Mutating an antibody Fv against an aldolase

The target is 2,4-dihydroxyhept-2-ene-1,7-dioic acid aldolase from Gammaproteobacteria, possibly a single domain of it.

Target sequence: MFQAQTTVQAQKADKYIKTLAKHFSKKVTVENNEGVSKIIFSMGTCKMTLNNDTISLHCESSHQDGLEVVKDIISSHLIMLKELRSISIEWQDEMLIKD

Starting Fv, with heavy chain (HC) and light chain (LC) each numbered sequentially: VH: QVQLPESGPRLVKPSETLSLTCSVSGESISNSRDYWTWIRQHPGKGLEWIGNIDYLGLTSYSPSLKTRLTISIDTSKNQFYLRLNSATAADTAVYYCARIQLSSSSSQSQVHKSAVWGQGTTVTVSS VL: DIVMTQSPLSLPVTPGEPASISCRSSQSDEDIDLDGLIDWYLQKPGQSPQLLIYLVSNRASGVPDRFSGSGSGTYFTLKISRVEAEDVGVYYCMQMSFFGSTFGQGTKVEIK

Structure prediction before any mutation:
């Protein structure tokens, strides 16, 4: 399992998560649980977790190229949101071997 | 170099479906950062955005055309398509396809945007 | 729906002089932080449009530094510090987001 994580800061973090979840739900499955939205793409997943003014983003895929696609989709949408336009999104990648 | 030739019938009868193909060369249409876009320009008028689709099939449509409009993508053929039902003379225009690309790189810490346009194809809706 | 309104619609210019084009966006009642994603395009006579400025103020690749963009909120400006004969054509502002896009009406720039 390949995974990547990042965090971003936004005063409107709750609204941003809801806006993105609603947008993606037009085409893909989105699972919403208190403060957490999981977007399920065909090549992987992204979990958005709200913590006050922080959005924690956790992407996973069974393939490295699928992970890169998920990261690109999420990054390209985040940077359209006003508070996130001038930030640099730094992903921390790792391969997680299942027990 | 990315090229985006538009193709399809140049004459469409009223009430029929206007159908165009944009063939993408020099790049795979499966790039997740791309918005595959249709724009038109009526004779002597300005640009009108029609809609776009990404490689996931997520579409956005102009509100004025949305009830008649379908944009679709075929990644195996490296093409995307415009269908506009119930054509009228008001749909006579030059039709462009375009790739609008928005990218971010951790090594550069900045958002970049680029656009590549096709040459345009004239479609006439007339008896 | 977002409406983009350009001013002026026609702009006769003298080579070597500055030029300025404005673009004003309508606002949606929705509280969505997608405003201010403004691009500028130039369509030269007989050509397809080309991107000049993206995200308000960034010059696209190959665009001369005499072109600059600025603005905030609902009001945006494209400036040409010294107009050259090759700058004639129709200039369009556009707002684009993952919800949709809208062009302004265009501003025709021509040598007087």
């Amino acid at each position: 399992m390949f995974q990547a994580q990042t965090t971003v800061q936004a005063q409107k973090a709750d609204k941003y998560i809801k806006t993105l979840a609603k947008h993606f739900s037009k085409k893909v499955t989105v699972e919403n649980n208190e403060g957490v939205s999981k977007i399920i793409f065909s090549m992987g997943t992204c979990k958005m977790t709200l913590n006050n003014d922080t959005i924690s983003l956790h992407c996973e895929s069974s393939h490295q190229d699928g992970l890169e696609v998920v990261k690109d989709i999420i990054s390209s949408h985040l940077i359209m949101l006003k508070e996130l336009r001038s930030i640099s999104i730094e992903w921390q990648d790792e391969m997680l071997i299942k027990d | 170099q990315v090229q985006l030739p538009e193709s399809g019938p140049r004459l469409v009868k009223p009430s029929e479906t206007l159908s165009l193909t944009c063939s993408v060369s020099g790049e795979s249409i499966s790039n997740s950062r791309d918005y595959w876009t249709w724009i038109r320009q009526h004779p002597g008028k300005g640009l009108e955005w029609i809609g776009n689709i990404d490689y996931l099939g997520l579409t956005s449509y102009s509100p004025s055309l949305k009830t008649r409009l379908t944009i679709s993508i075929d990644t195996s053929k490296n093409q995307f398509y415009l269908r506009l039902n119930s054509a009228t003379a008001a749909d006579t225009a030059v039709y462009y396809c375009a790739r609008i690309q928005l990218s971010s790189s951790s090594s550069q810490s900045q958002v970049h945007k680029s656009a590549v346009w096709g040459q345009g194809t004239t479609v006439t809706v007339s008896s | 729906d977002i409406v983009m309104t350009q001013s002026p619609l026609s702009l006769p210019v003298t080579p070597g002089e500055p030029a300025s084009i404005s673009c004003r966006s309508s606002q949606s009642d929705e509280d969505i932080d997608l405003d201010g994603l403004i691009d500028w395009y130039l369509q030269k006579p007989g050509q397809s449009p080309q991107l000049l400025i993206y995200l308000v103020s960034n010059r696209a690749s190959g665009v001369p530094d005499r072109f600059s963009g600025s603005g905030s909120g609902t009001y945006f400006t494209l400036k040409i510090s010294r107009v050259e004969a090759e700058d004639v054509g129709v200039y369009y502002c556009m707002q684009m987001s993952f919800f949709g896009s809208t062009f302004g009406q265009g501003t025709k720039v021509e040598i007087k």

All structures and changes in binding here are computed, not measured.

1. Problem: What's the predicted binding verdict on LC D35G with LC F98D? Solution: Indifferent: no real change, so the starting design remains the parent sequence. LC F98 lies against target T19, L20, H23, H77 and M80, whereas aspartate keeps only H23, with a hydrogen bond. LC G35 gives up the salt bridge to target K82. The pose shifts and LC D29 pairs with target K82 and R85, perhaps offsetting the losses.

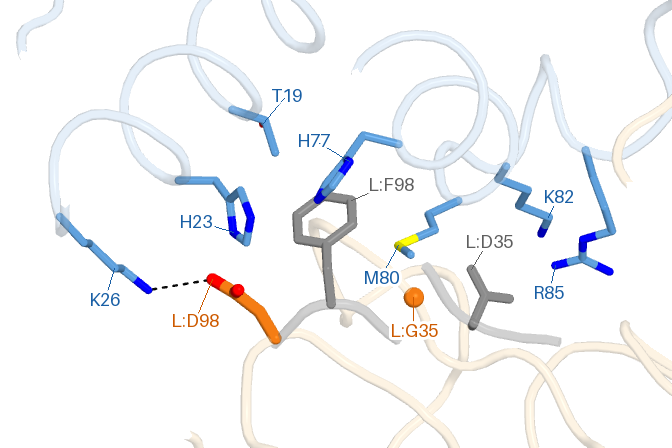
LC F98D and D35G near target H23, M80 and K82, with old side chains gray, new ones orange and target residues blue. Throughout, dashed lines are the polar contacts of just the one model drawn; the text follows the consensus of the predictions, so the two can differ.

2. Problem: Do HC S104R and LC L34D favour or disfavour binding? Solution: They are predicted to favour it, and the mutant becomes the parent sequence. At HC 104, in CDR-H3, serine touches only target I79. Arginine packs on I79 and I89 and hydrogen-bonds to the target backbone at S75, L84, R85 and I87, which suits its long reach and multiple donors. This may outweigh the packing on target M80 and L81 lost at LC 34.

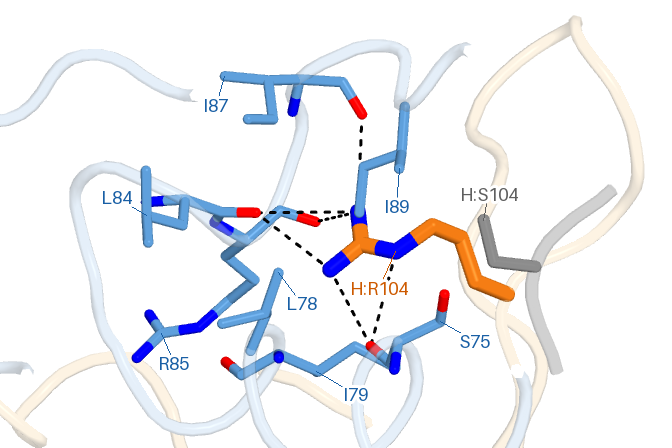
HC S104R with target S75, I79, L84, R85, I87 and I89.

3. Problem: With HC S107T and LC M96I, is binding tightened or loosened? Solution: Loosened, by the look of the model, so the parent sequence stays. HC 107 loses only a faint touch on target S88 and E90, and LC 96 packs on target M80 as either residue. The contacts do not explain the drop.

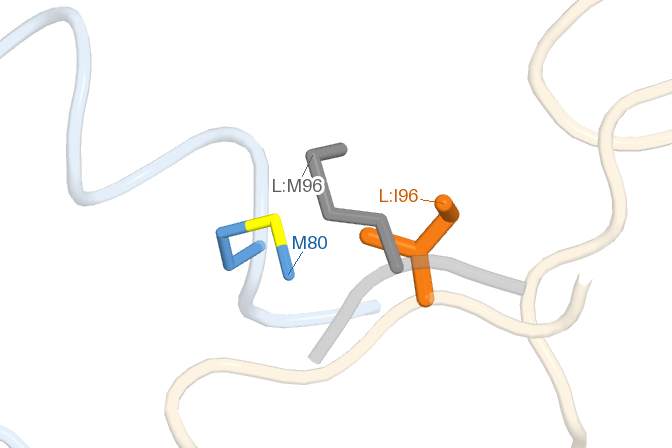
LC M96I beside target M80.

4. Problem: What's the verdict on LC D33P with LC F98D? Solution: Unfavourable: much weaker predicted binding, and neither is kept. Proline in CDR-L1 forfeits the salt bridge to target K12 and the packing on K82. LC D98 makes no lasting contact where phenylalanine covered the patch around target H23 and M80. F98D is tolerated in mutant 1, so its cost seems to depend on the accompanying residues.

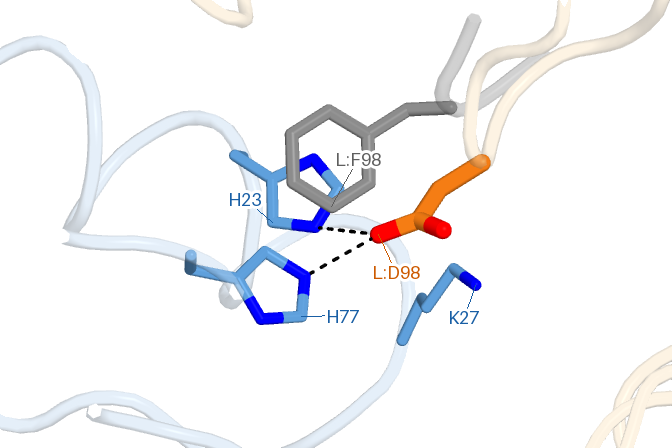
LC F98D near target H23, K27 and H77, with the old binder laid onto the new pose.

5. Problem: Do LC D31N and LC F98G favour or disfavour binding? Solution: They strongly disfavour it in the prediction, and both are dropped. LC N31 turns a glancing contact with target K15 into a backbone hydrogen bond. Glycine, lacking a side chain, leaves almost none of the LC F98 packing, plausibly the larger effect.

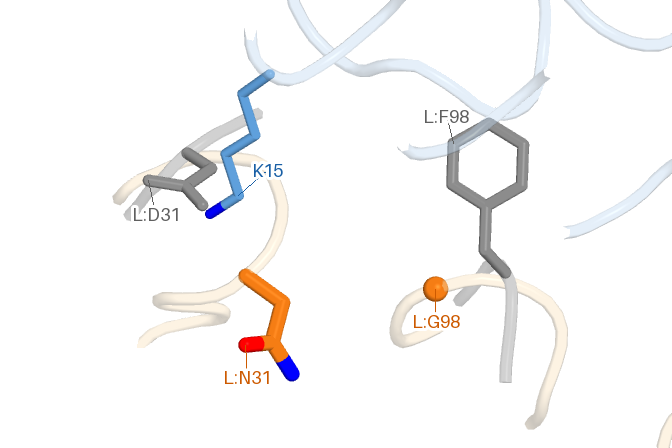
LC F98G and D31N with target K15, the old binder laid onto the new pose.

6. Problem: With LC E30D and LC S97P, is binding tightened or loosened? Solution: Greatly loosened, as modelled, so the parent sequence is unchanged. Neither position makes much contact before or after. Elsewhere, LC M96 leaves target M80 and HC R104 loses its bond to target S75. Proline may distort CDR-L3, but the direct contacts offer little explanation.

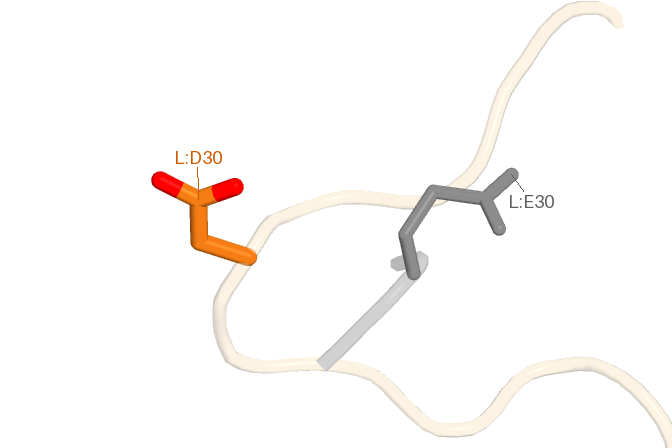
LC E30D, with the old binder laid onto the new pose and no target residue close enough to draw.

7. Problem: What's the verdict on HC R104W with HC S109N? Solution: Unfavourable: weaker binding is expected, and both are set aside. Tryptophan still packs on target I79 and I89 but makes none of arginine's backbone hydrogen bonds. HC N109 adds hydrogen bonds to target S88, apparently too little compensation.

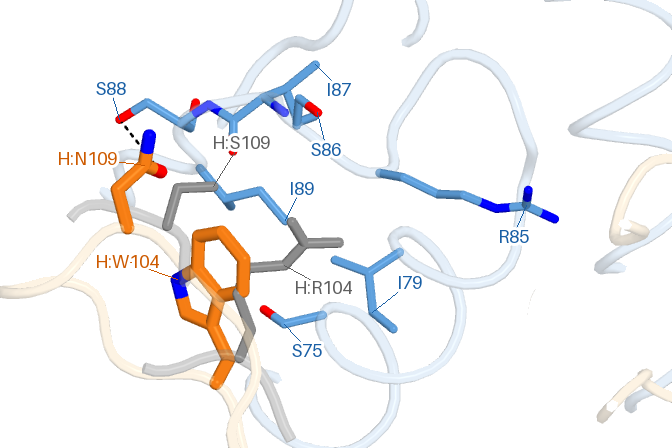
HC R104W and S109N with target S75, I79, S88 and I89.

8. Problem: Do HC L56E and HC V111P favour or disfavour binding? Solution: They are computed to disfavour it heavily, and the parent sequence stands. HC L56, in CDR-H2, rests on hydrophobic target F41 and I73. Glutamate leaves them to hydrogen-bond with S42 and touch M43, probably because a charge suits that patch poorly. HC P111 also loses valine's packing on target I79 and R85.

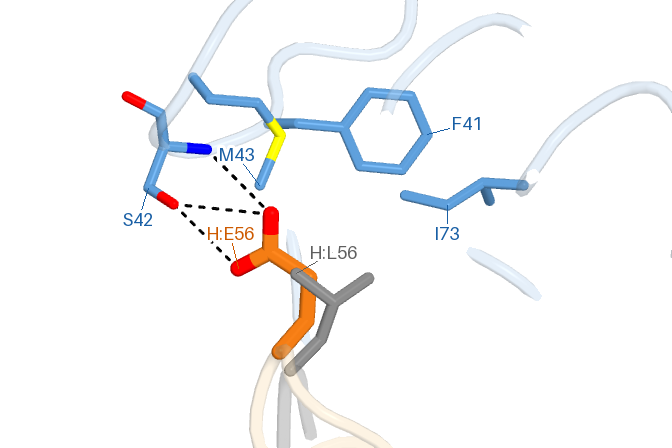
HC L56E with target F41, S42, M43 and I73.

9. Problem: With HC D54E and HC V111P, is binding tightened or loosened? Solution: Tightened, the model suggests, making this the parent sequence. HC D54 has no stable contact, while glutamate, one methylene longer, hydrogen-bonds to target H23 and H77. Proline now retains target I79 and R85 and adds S86. Its fit here points to HC L56E, or that pairing, as the trouble in mutant 8.

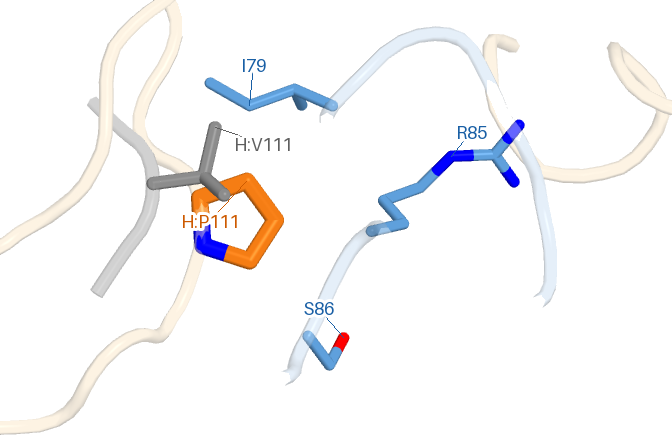
HC V111P against target I79, R85 and S86.

10. Problem: What's the verdict on HC Y35T, HC L58Y, LC E30A and LC L34's replacement changed again, D34F? Solution: Unfavourable: weaker modelled binding, so none carries forward. LC F34 gains target M80, but HC T35 loses a light touch on H77 and M80, HC Y58 lacks leucine's contact with F24, and LC A30 drops a backbone hydrogen bond to K15. HC E54 also loses both target histidines. No single mutation can be blamed.

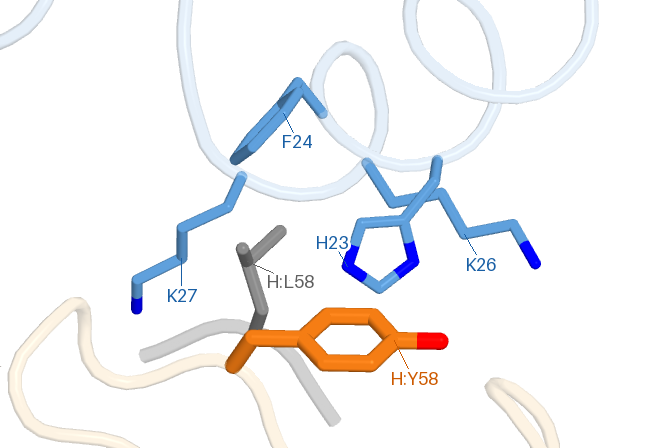
HC L58Y with target H23, F24, K26 and K27.

11. Problem: Do LC D35G and LC F98L favour or disfavour binding? Solution: They favour it, by prediction, and both enter the parent sequence. Leucine covers less than phenylalanine but holds target H23 and M80, while glycine surrenders the K82 salt bridge. Elsewhere, HC S32 hydrogen-bonds to target D72, HC Y35 packs on M80 and HC E54 packs on H77. The smaller residues may let the HC settle closer.

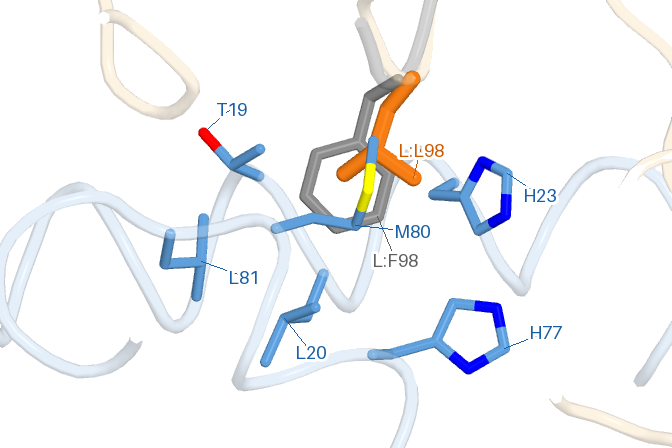
LC F98L with target T19, L20, H23, H77, M80 and L81.

12. Problem: With HC S32A, HC L56W, HC S103D and LC D33A, is binding tightened or loosened? Solution: Tightened, according to the model, and all join the parent sequence. HC W56 keeps target F41 and I73 and extends to F24 and K27, as suits a broad aromatic ring. LC A33 trades a salt bridge with target K15 for packing on K15, Y16 and T19 and a backbone hydrogen bond with K82. HC A32 packs on target D72 instead of hydrogen-bonding to it, and HC 103 still just grazes I79. The credit cannot be divided.

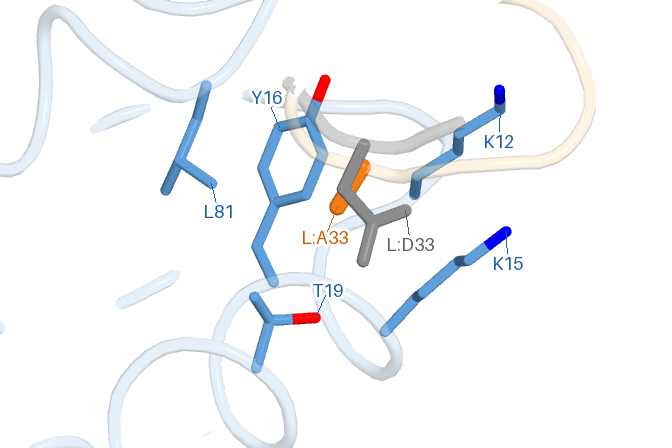
LC D33A with target K12, K15, Y16, T19 and L81.

13. Problem: What's the verdict on HC E54D with HC R104M? Solution: Unfavourable: far weaker predicted binding, and neither is adopted. The shorter aspartate no longer reaches target H23 and H77. Methionine packs on target S75, S76 and I79 but cannot donate arginine's hydrogen bonds. The pose shifts, probably because both polar anchors go at once.

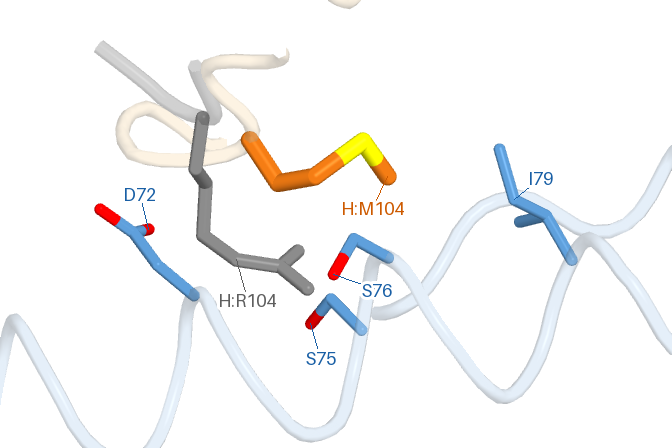
HC R104M near target D72, S75, S76 and I79, with the old binder laid onto the new pose.

14. Problem: Do HC Y55L and LC F99T favour or disfavour binding? Solution: They are expected to disfavour it, so the parent sequence holds. HC Y55 only brushes target V69 and I73, and leucine loses even that. LC F99 lies on target helix residues T19, K22 and H23, which threonine seems too small to reach.

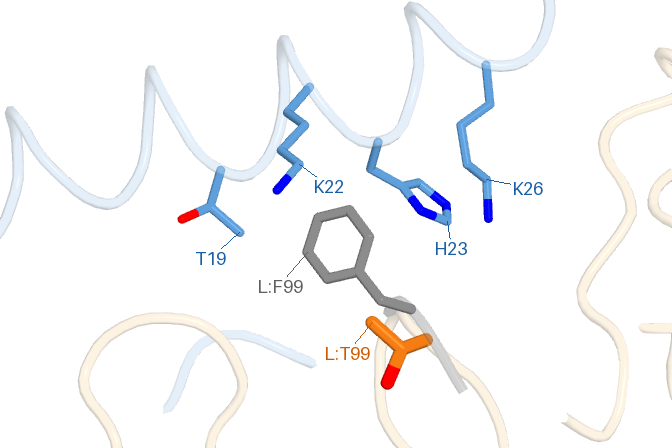
LC F99T with target T19, K22, H23 and K26.

15. Problem: With LC D31Y and LC G35T, is binding tightened or loosened? Solution: Loosened, going by the prediction, and both are discarded. LC 31 loses its backbone hydrogen bond to target K15, and LC 35 its own to R85. LC D29 also parts from target K82, suggesting that the bulkier residues rearrange CDR-L1.

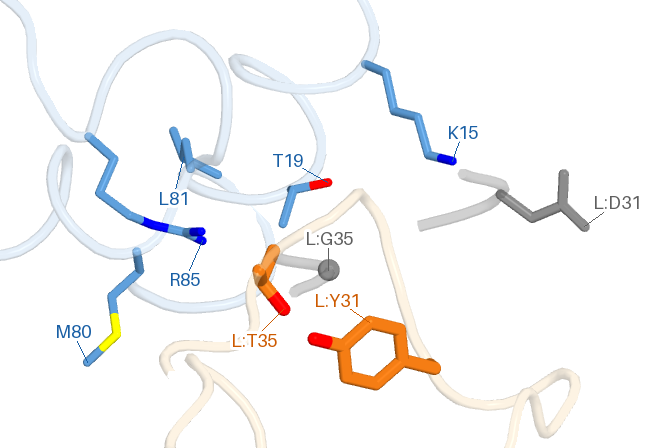
LC G35T and D31Y with target K15, T19, M80, L81 and R85.

Mutant 12 is the best design, predicted to bind far better than the start, with a confidently modelled interface. It carries HC S32A, D54E, L56W, S103D, S104R and V111P, and LC D33A, L34D, D35G and F98L.

Final sequence: VH: QVQLPESGPRLVKPSETLSLTCSVSGESISNARDYWTWIRQHPGKGLEWIGNIEYWGLTSYSPSLKTRLTISIDTSKNQFYLRLNSATAADTAVYYCARIQLDRSSSQSQPHKSAVWGQGTTVTVSS VL: DIVMTQSPLSLPVTPGEPASISCRSSQSDEDIADGGLIDWYLQKPGQSPQLLIYLVSNRASGVPDRFSGSGSGTYFTLKISRVEAEDVGVYYCMQMSLFGSTFGQGTKVEIK

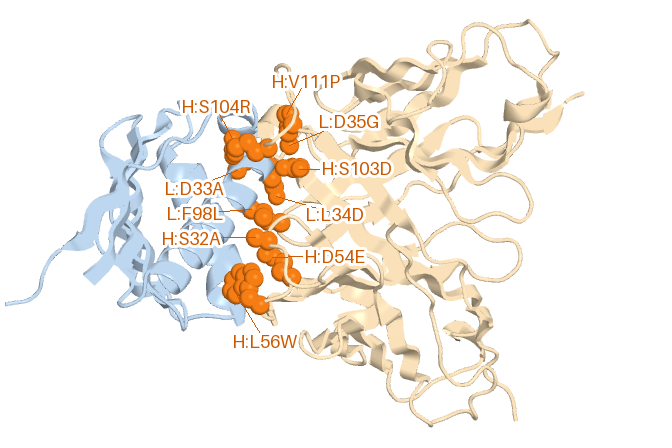
The final complex, target pale blue and binder pale orange, with side chains that differ from the start as orange spheres.

For this target, the predictions favour long polar anchors amid hydrophobic packing, though mutations are only ever tested in combination. The anchors are arginine at HC 104, for the target backbone at S75, L84 and I87, and glutamate at HC 54, for target H23 and H77. Target F24, F41 and I73 suit tryptophan at HC 56 with leucine at HC 58. Target T19, H23 and M80 suit leucine at LC 98 and phenylalanine at LC 99, and proline at HC 111 fits against target I79. Small residues at LC 33 and 35 accompany backbone bonds to target K82 and R85.

The predictions argue against a charge at HC 56, a shorter acid at HC 54, a hydrophobic replacement for HC R104, glycine at LC 98 and threonine at LC 99. Mutants with proline at LC 33 or 97, or added bulk at LC 31 and 35, also fare poorly in the models.